Scientist: The surface in question is a helix and the neighbouring strands of a DUF4864 domain-containing protein from Marinobacter. A 92-residue minibinder covers it with its first and fourth helices.

The target is: MPPMRYLLTSLCLIALCLASHPSHADTLPAPDSVEPKTRGFMQQVANGKVTEAYGSLAPYLGVSQEPFDASAKEADTYFKKVFDRAGKTLDIARVKREAIDDHFYRETWLQKFAEAAMAWQFTFYQATDGWKLVGISYTTDIESLYSLY

The starting binder is: GLKQDLKDVAEAQLSSLVSSGALSKKKAEELQKEFNKEMEEAGDDLDKMEAKVKKVMGKVEKSLKEETKNKALNAAAILLLGIEIERNKQKQ

Predicted complex (target, then binder):
Amino acid sequence: MPPMRYLLTSLCLIALCLASHPSHADTLPAPDSVEPKTRGFMQQVANGKVTEAYGSLAPYLGVSQEPFDASAKEADTYFKKVFDRAGKTLDIARVKREAIDDHFYRETWLQKFAEAAMAWQFTFYQATDGWKLVGISYTTDIESLYSLY
Amino acid sequence: GLKQDLKDVAEAQLSSLVSSGALSKKKAEELQKEFNKEMEEAGDDLDKMEAKVKKVMGKVEKSLKEETKNKALNAAAILLLGIEIERNKQKQ
């Protein structure tokens, strides 16, 4: 009887220690490591898997999880209505990369429909070392993309 | 139709803002009524629909704290996408 009791106690203590350890960095090591993640996001959005797309970037969040999850739910709802009217996503393309030295990195991607496009923007920030996602937004203001030098 | 789809998206966005505490239920009801009125006033004119979407969604944005304004911009993008799809279908 004593060995079984000690084993259960040890498992609980080990579980508490593991639960209290700080997680290892969930950051991206360089801006060139960002593109596979944003491409994967865009591919999932193109297939109507908006919640999964947001979920794939969640490990790299540099902002609060709850507002990010709310944004994922909102986007899923909105894009379901768009797919009914817009039809299928025909293509995705990265059309812009911007940086503020080694502090901020931003990618702009197009989601192309037969009659229109949506531009998606992903912003990453590096506080010390490693890049974290700090923003996802989307817009139909394609004209603004022409005006950048 | 397009107007009903636009009204449904606006309703979903305003409801989400109320649920998150970013907007009062009373203010959301006022904005929804204004949106619906503005869509009816536009008739079938897509340029007027676009202008009125920008007008009302601008009011929604101004009603939000800075950190929340992106939610209004995202919903406006969806509304404007719907109008642009319809405009381009009519040109074909």

Colleague: Every structure and change in binding here comes from a computed prediction, with nothing measured. Each design is compared with its parent, the best one so far.

Scientist: What is the verdict on Gln13Leu, in the binder's first helix?

Colleague: Highly beneficial, by prediction, so it becomes the parent. Glutamine rests against target Tyr78, whereas leucine only grazes it, and binder Asp5 gains a salt bridge to target Lys81. Leucine favors helices and may help position this one, since its own contact hardly explains the gain.

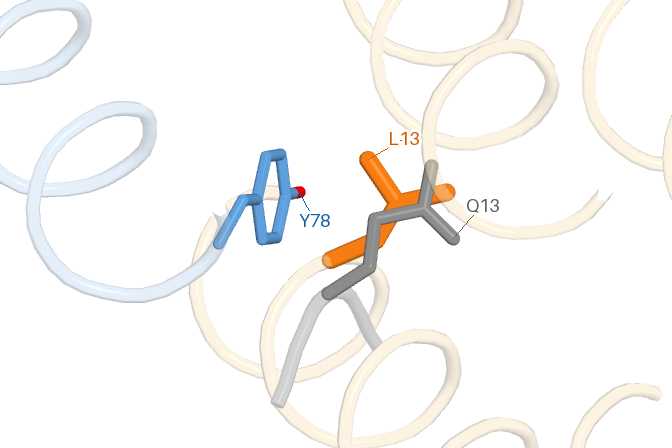
Gln13Leu beside target Tyr78, with the old side chain gray, the new one orange and the target blue. In every panel, a dashed line is a polar contact in that particular model; some don't hold up in repeat predictions, and the text doesn't count them.

Scientist: Is Asn74Ile, in the fourth helix, predicted to bind more strongly?

Colleague: No, far more weakly. Asparagine lies against target Tyr138 and hydrogen-bonds to its backbone. Isoleucine's side chain cannot make that bond, a plausible cause, though the variant has no reliable placement to inspect.

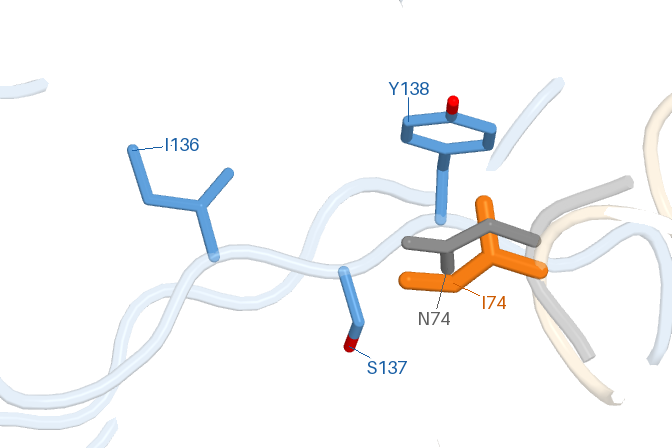
Asn74Ile laid onto the parent's pose, near target Ile136, Ser137 and Tyr138.

Scientist: Does Leu13Tyr bring about stronger binding?

Colleague: No, predicted binding weakens sharply. Tyrosine meets target Tyr78 more fully than leucine, but binder Ala75 loses that ring and binder Asp5 loses its bridge to target Lys81. As with glutamine, closer contact here may come at the expense of contacts elsewhere.

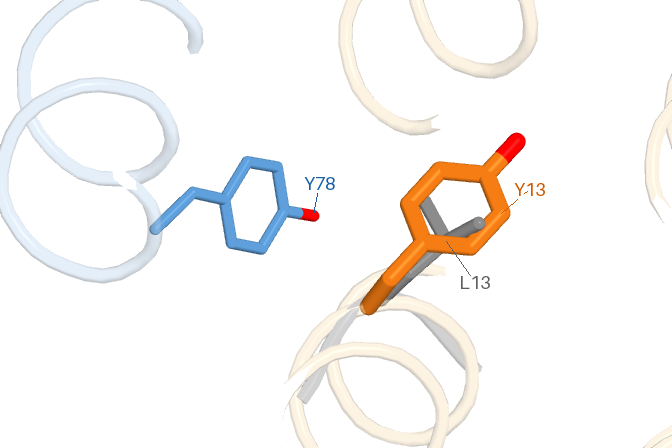
Leu13Tyr by target Tyr78, with the parent laid onto the new pose.

Scientist: How would you rate Asp8Glu, in the first helix?

Colleague: Most likely neutral, so the parent stays. Both acids lie against target Lys81 and form a salt bridge with it, suggesting that extra length is tolerated when the charge remains.

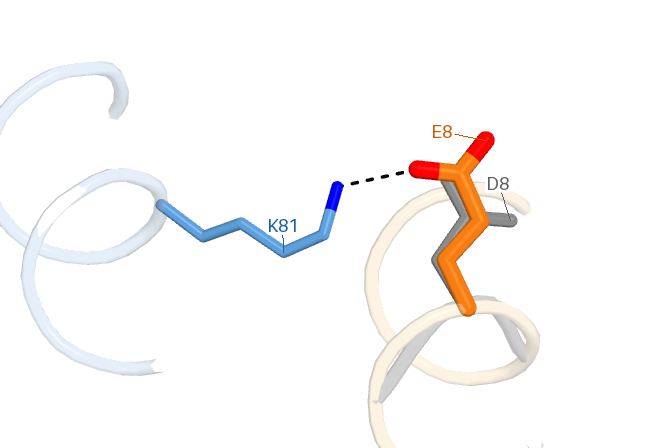
Asp8Glu by target Lys81, with the parent laid onto the new pose.

Scientist: And the verdict on Asp5Thr, a turn earlier?

Colleague: Very detrimental, as modelled. Aspartate bridges target Lys81 and Arg85, while uncharged threonine merely leans on Arg85. Binder Asp8 also loses its salt bridge and binder Asn74 its backbone bond, so the disturbance seems to reach both helices.

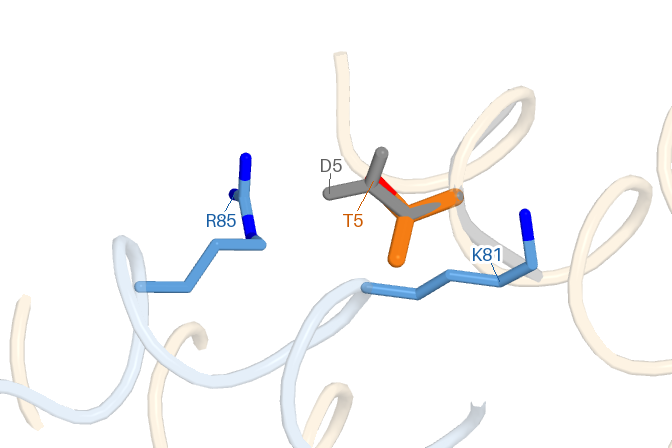
Asp5Thr by target Lys81 and Arg85, in the new pose.

Scientist: Is the Asp5Gln variant expected to bind more strongly?

Colleague: No, much more weakly. Glutamine hydrogen-bonds to target Asp84 and Arg85, but aspartate's salt bridges disappear, and binder Asp8 and Asn74 suffer the same losses as with threonine. Neutral hydrogen bonds apparently cannot replace the charge.

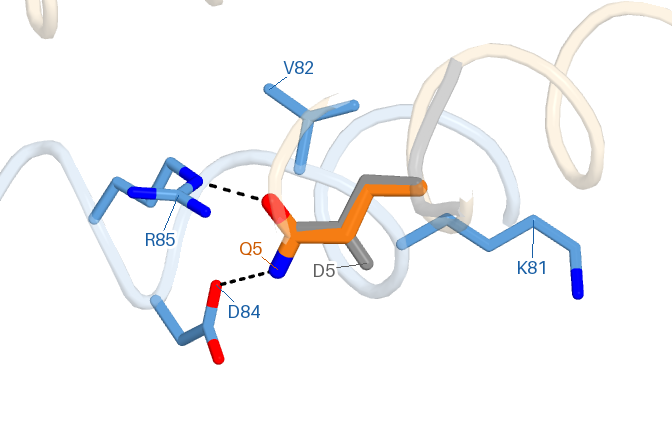
Asp5Gln by target Lys81, Asp84 and Arg85, in the new pose.

Scientist: Does Leu73Phe, in the fourth helix, strengthen binding?

Colleague: No, computed binding falls steeply. Leucine skims target Tyr138, while phenylalanine settles against target Tyr6. The salt bridges to target Lys81 and the backbone bond from binder Asn74 are lost, perhaps because the larger ring shifts how the binder sits.

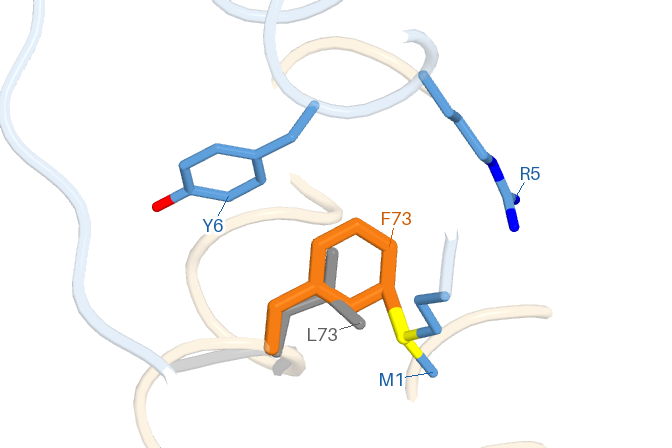
Leu73Phe by target Met1, Arg5 and Tyr6, in the new pose.

Scientist: Rate Val9Leu, in the first helix.

Colleague: Very harmful, the prediction says. Valine sits against target Tyr78, but the longer leucine meets target Lys81 instead. Binder Asp5 and Asp8 both lose their bridges to that lysine, which suggests that leucine crowds the charged pairs.

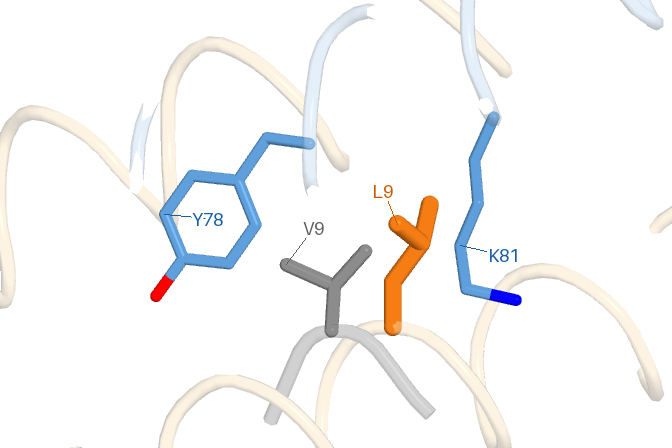
Val9Leu with target Tyr78 and Lys81.

Scientist: What is the verdict on Asp5Ser?

Colleague: A large predicted loss. Serine scarcely reaches target Arg85 and makes neither of aspartate's bridges. Binder Asn74 trades its backbone bond for one to target Glu74, which loses its bond with binder Ser16. Missing charge is the likely thread linking serine, threonine and glutamine.

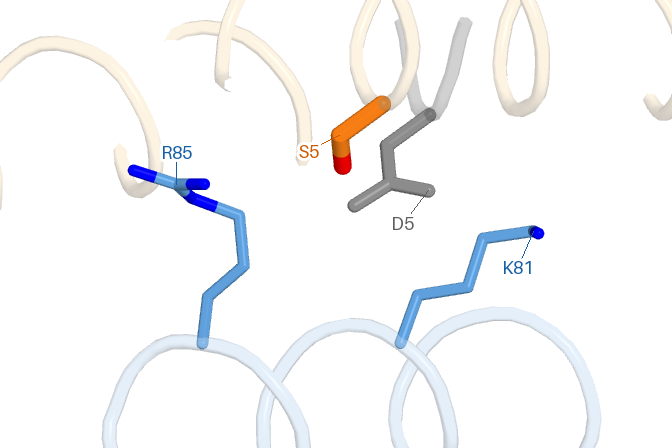
Asp5Ser with target Lys81 and Arg85.

Scientist: Is Leu81Tyr, in the fourth helix, predicted to bind more tightly?

Colleague: No, far less tightly. Leucine nestles among target Val82, Met118 and Thr140, where helix meets strands. Tyrosine may be too bulky and polar for that spot, but the variant cannot be placed with confidence.

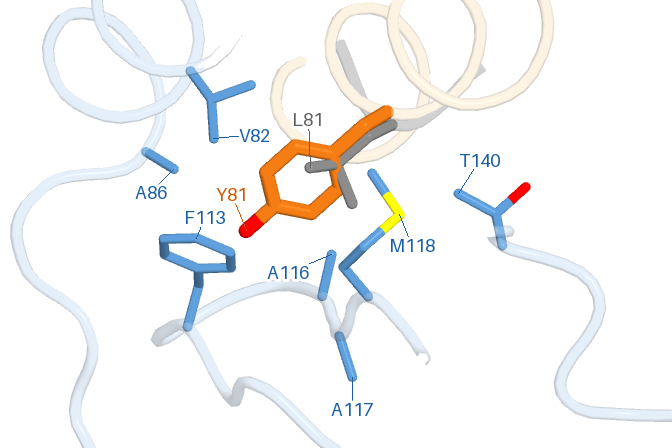
Leu81Tyr laid onto the parent's pose, among target Val82, Phe113, Met118 and Thr140.

Scientist: Does Glu86Leu, further along that helix, improve on the parent?

Colleague: No, modelled binding is much weaker. Glutamate forms a salt bridge with target Arg85, whereas leucine finds no lasting partner. Binder Asp5 also loses its bridge to target Lys81. This basic patch seems to need acidic partners from both helices.

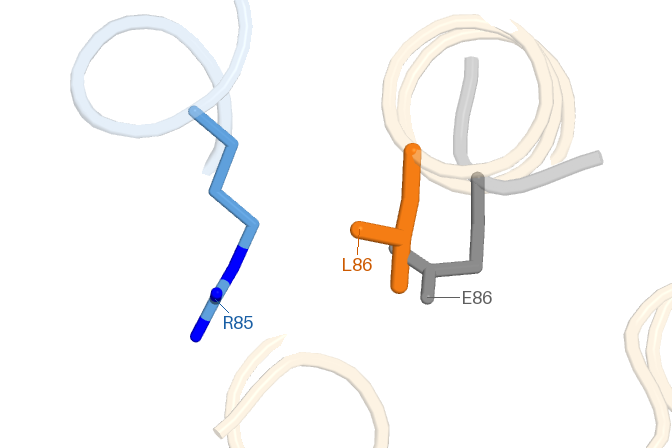
Glu86Leu with target Arg85.

Scientist: How does Glu86Pro rate?

Colleague: Very harmful, most likely. Like leucine, proline removes the charge that pairs with target Arg85, and it may also distort the helix. No dependable arrangement emerges, so both explanations remain inferences.

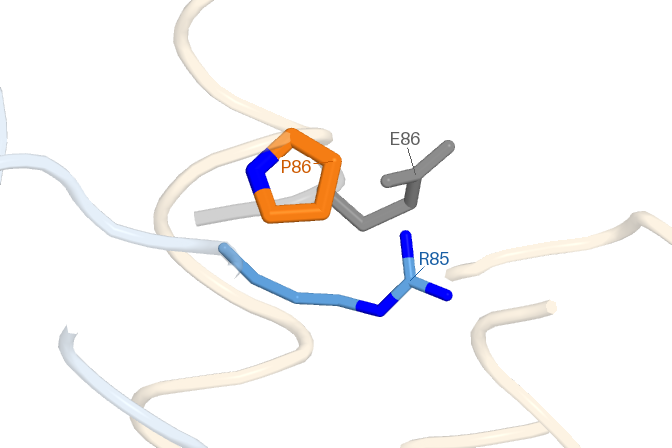
Glu86Pro with target Arg85.

Scientist: Your verdict on Ala12Lys, in the first helix?

Colleague: Detrimental, by prediction. Alanine lightly brushes target Tyr78, while lysine lies against target Thr77. These contacts do not explain the loss, though a positive charge near target Lys81 could be unfavorable.

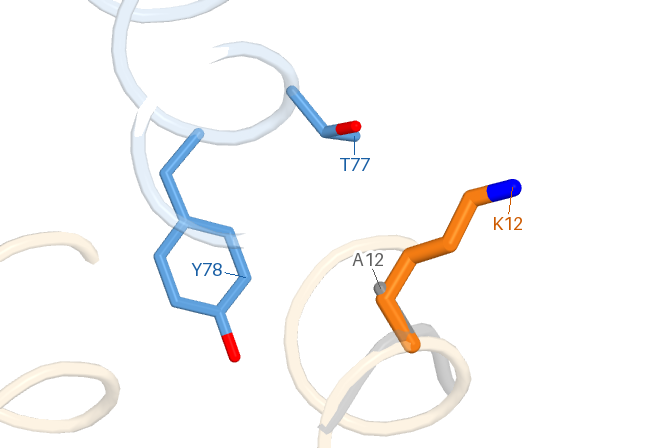
Ala12Lys with target Thr77 and Tyr78.

Scientist: Is Asn74Phe expected to bind more strongly?

Colleague: No, far more weakly, and its position on the target is uncertain. Like isoleucine, phenylalanine cannot reproduce asparagine's bond to the backbone of target Tyr138. That strand probably needs a compact polar partner.

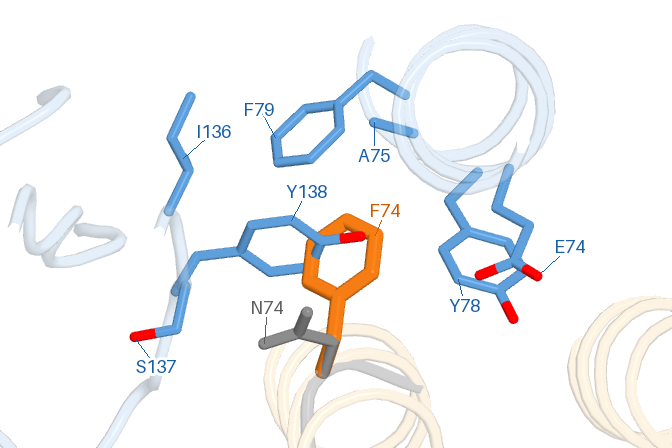
Asn74Phe laid onto the parent's pose, near target Glu74, Tyr78, Phe79 and Tyr138.

Scientist: Does Asp8Gln give stronger binding than the parent?

Colleague: No, predicted binding weakens. Glutamine still lies against target Lys81, but a hydrogen bond replaces the salt bridge. Since the similarly sized glutamate is tolerated, charge appears to be the difference.

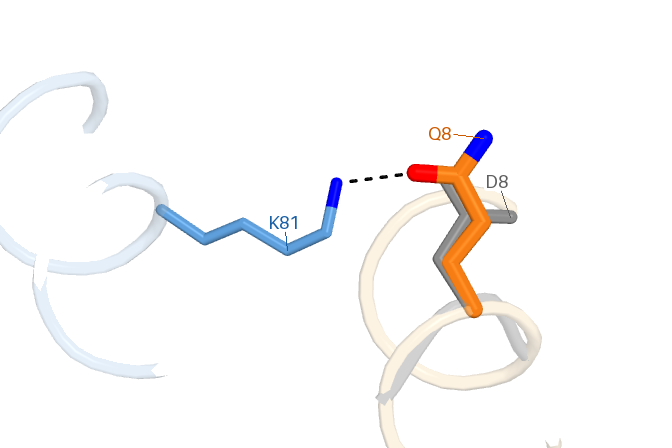
Asp8Gln with target Lys81.

Scientist: Rate Lys71Arg, in the fourth helix.

Colleague: Beneficial, as modelled, and it becomes the parent. Arginine keeps lysine's salt bridge to target Glu74 and also rests against that residue. Binder Asn70 gains a hydrogen bond to the backbone of target Ile136, while binder Gln92 loses one to target Glu115. Arginine's broader charged group may seat this end of the helix better.

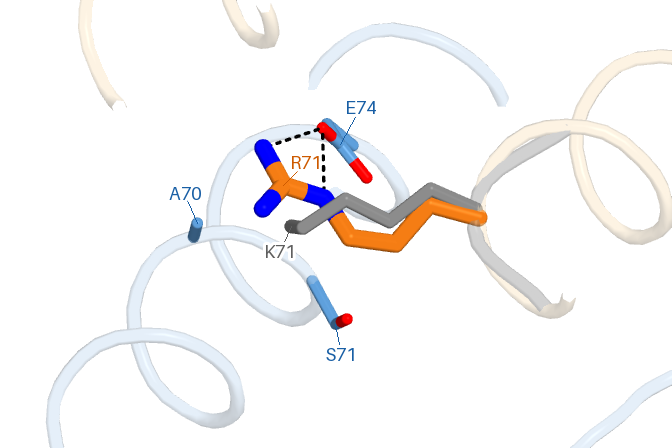
Lys71Arg by target Ala70, Ser71 and Glu74, in the new pose.

Scientist: And the verdict on Asn70Val, next door?

Colleague: Neutral in the prediction, so asparagine stays. Valine gives up the backbone bond and makes only glancing contact with target Ile136 and Ser137. That bond therefore seems dispensable, and is unlikely by itself to explain arginine's benefit.

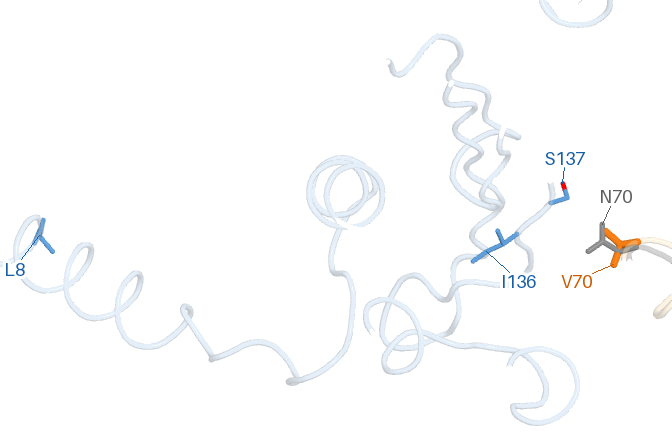
Asn70Val with target Leu8, Ile136 and Ser137.

Scientist: Which design ranks highest overall?

Colleague: Gln13Leu+Lys71Arg, which has a confidently modelled interface and is predicted to bind far better than the start.

Its sequence is: GLKQDLKDVAEALLSSLVSSGALSKKKAEELQKEFNKEMEEAGDDLDKMEAKVKKVMGKVEKSLKEETKNRALNAAAILLLGIEIERNKQKQ

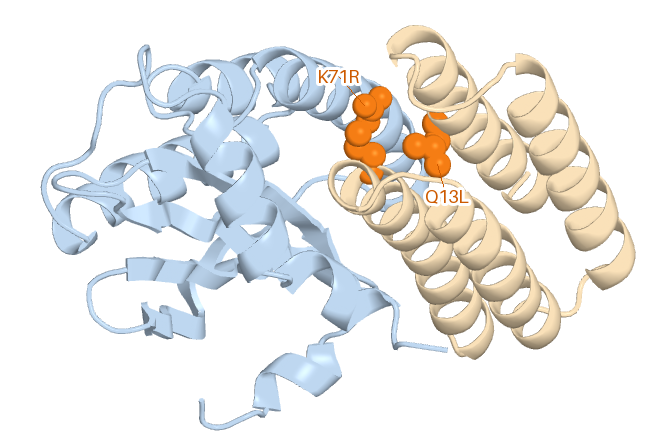
The whole complex, with the target pale blue, the binder pale orange and the Gln13Leu+Lys71Arg side chains as orange spheres.

Scientist: So what does this target want from a binder?

Colleague: The predictions favor acids at binder positions 5, 8 and 86, facing target Lys81 and Arg85, with either aspartate or glutamate serving at 8. They favor binder Asn74 against the backbone of target Tyr138, arginine over lysine at binder position 71 opposite target Glu74, and leucine over glutamine or tyrosine at binder position 13.

Between these polar contacts, binder Val9, Ala75, Ala77, Ile78 and Leu81 cover a hydrophobic patch around target Tyr78, Val82, Met118 and Tyr138, although only Val9 and Leu81 are varied here. On the binder, the predictions argue against removing those acids, making position 74 hydrophobic, putting lysine at 12, or adding bulk at 9, 73 or 81.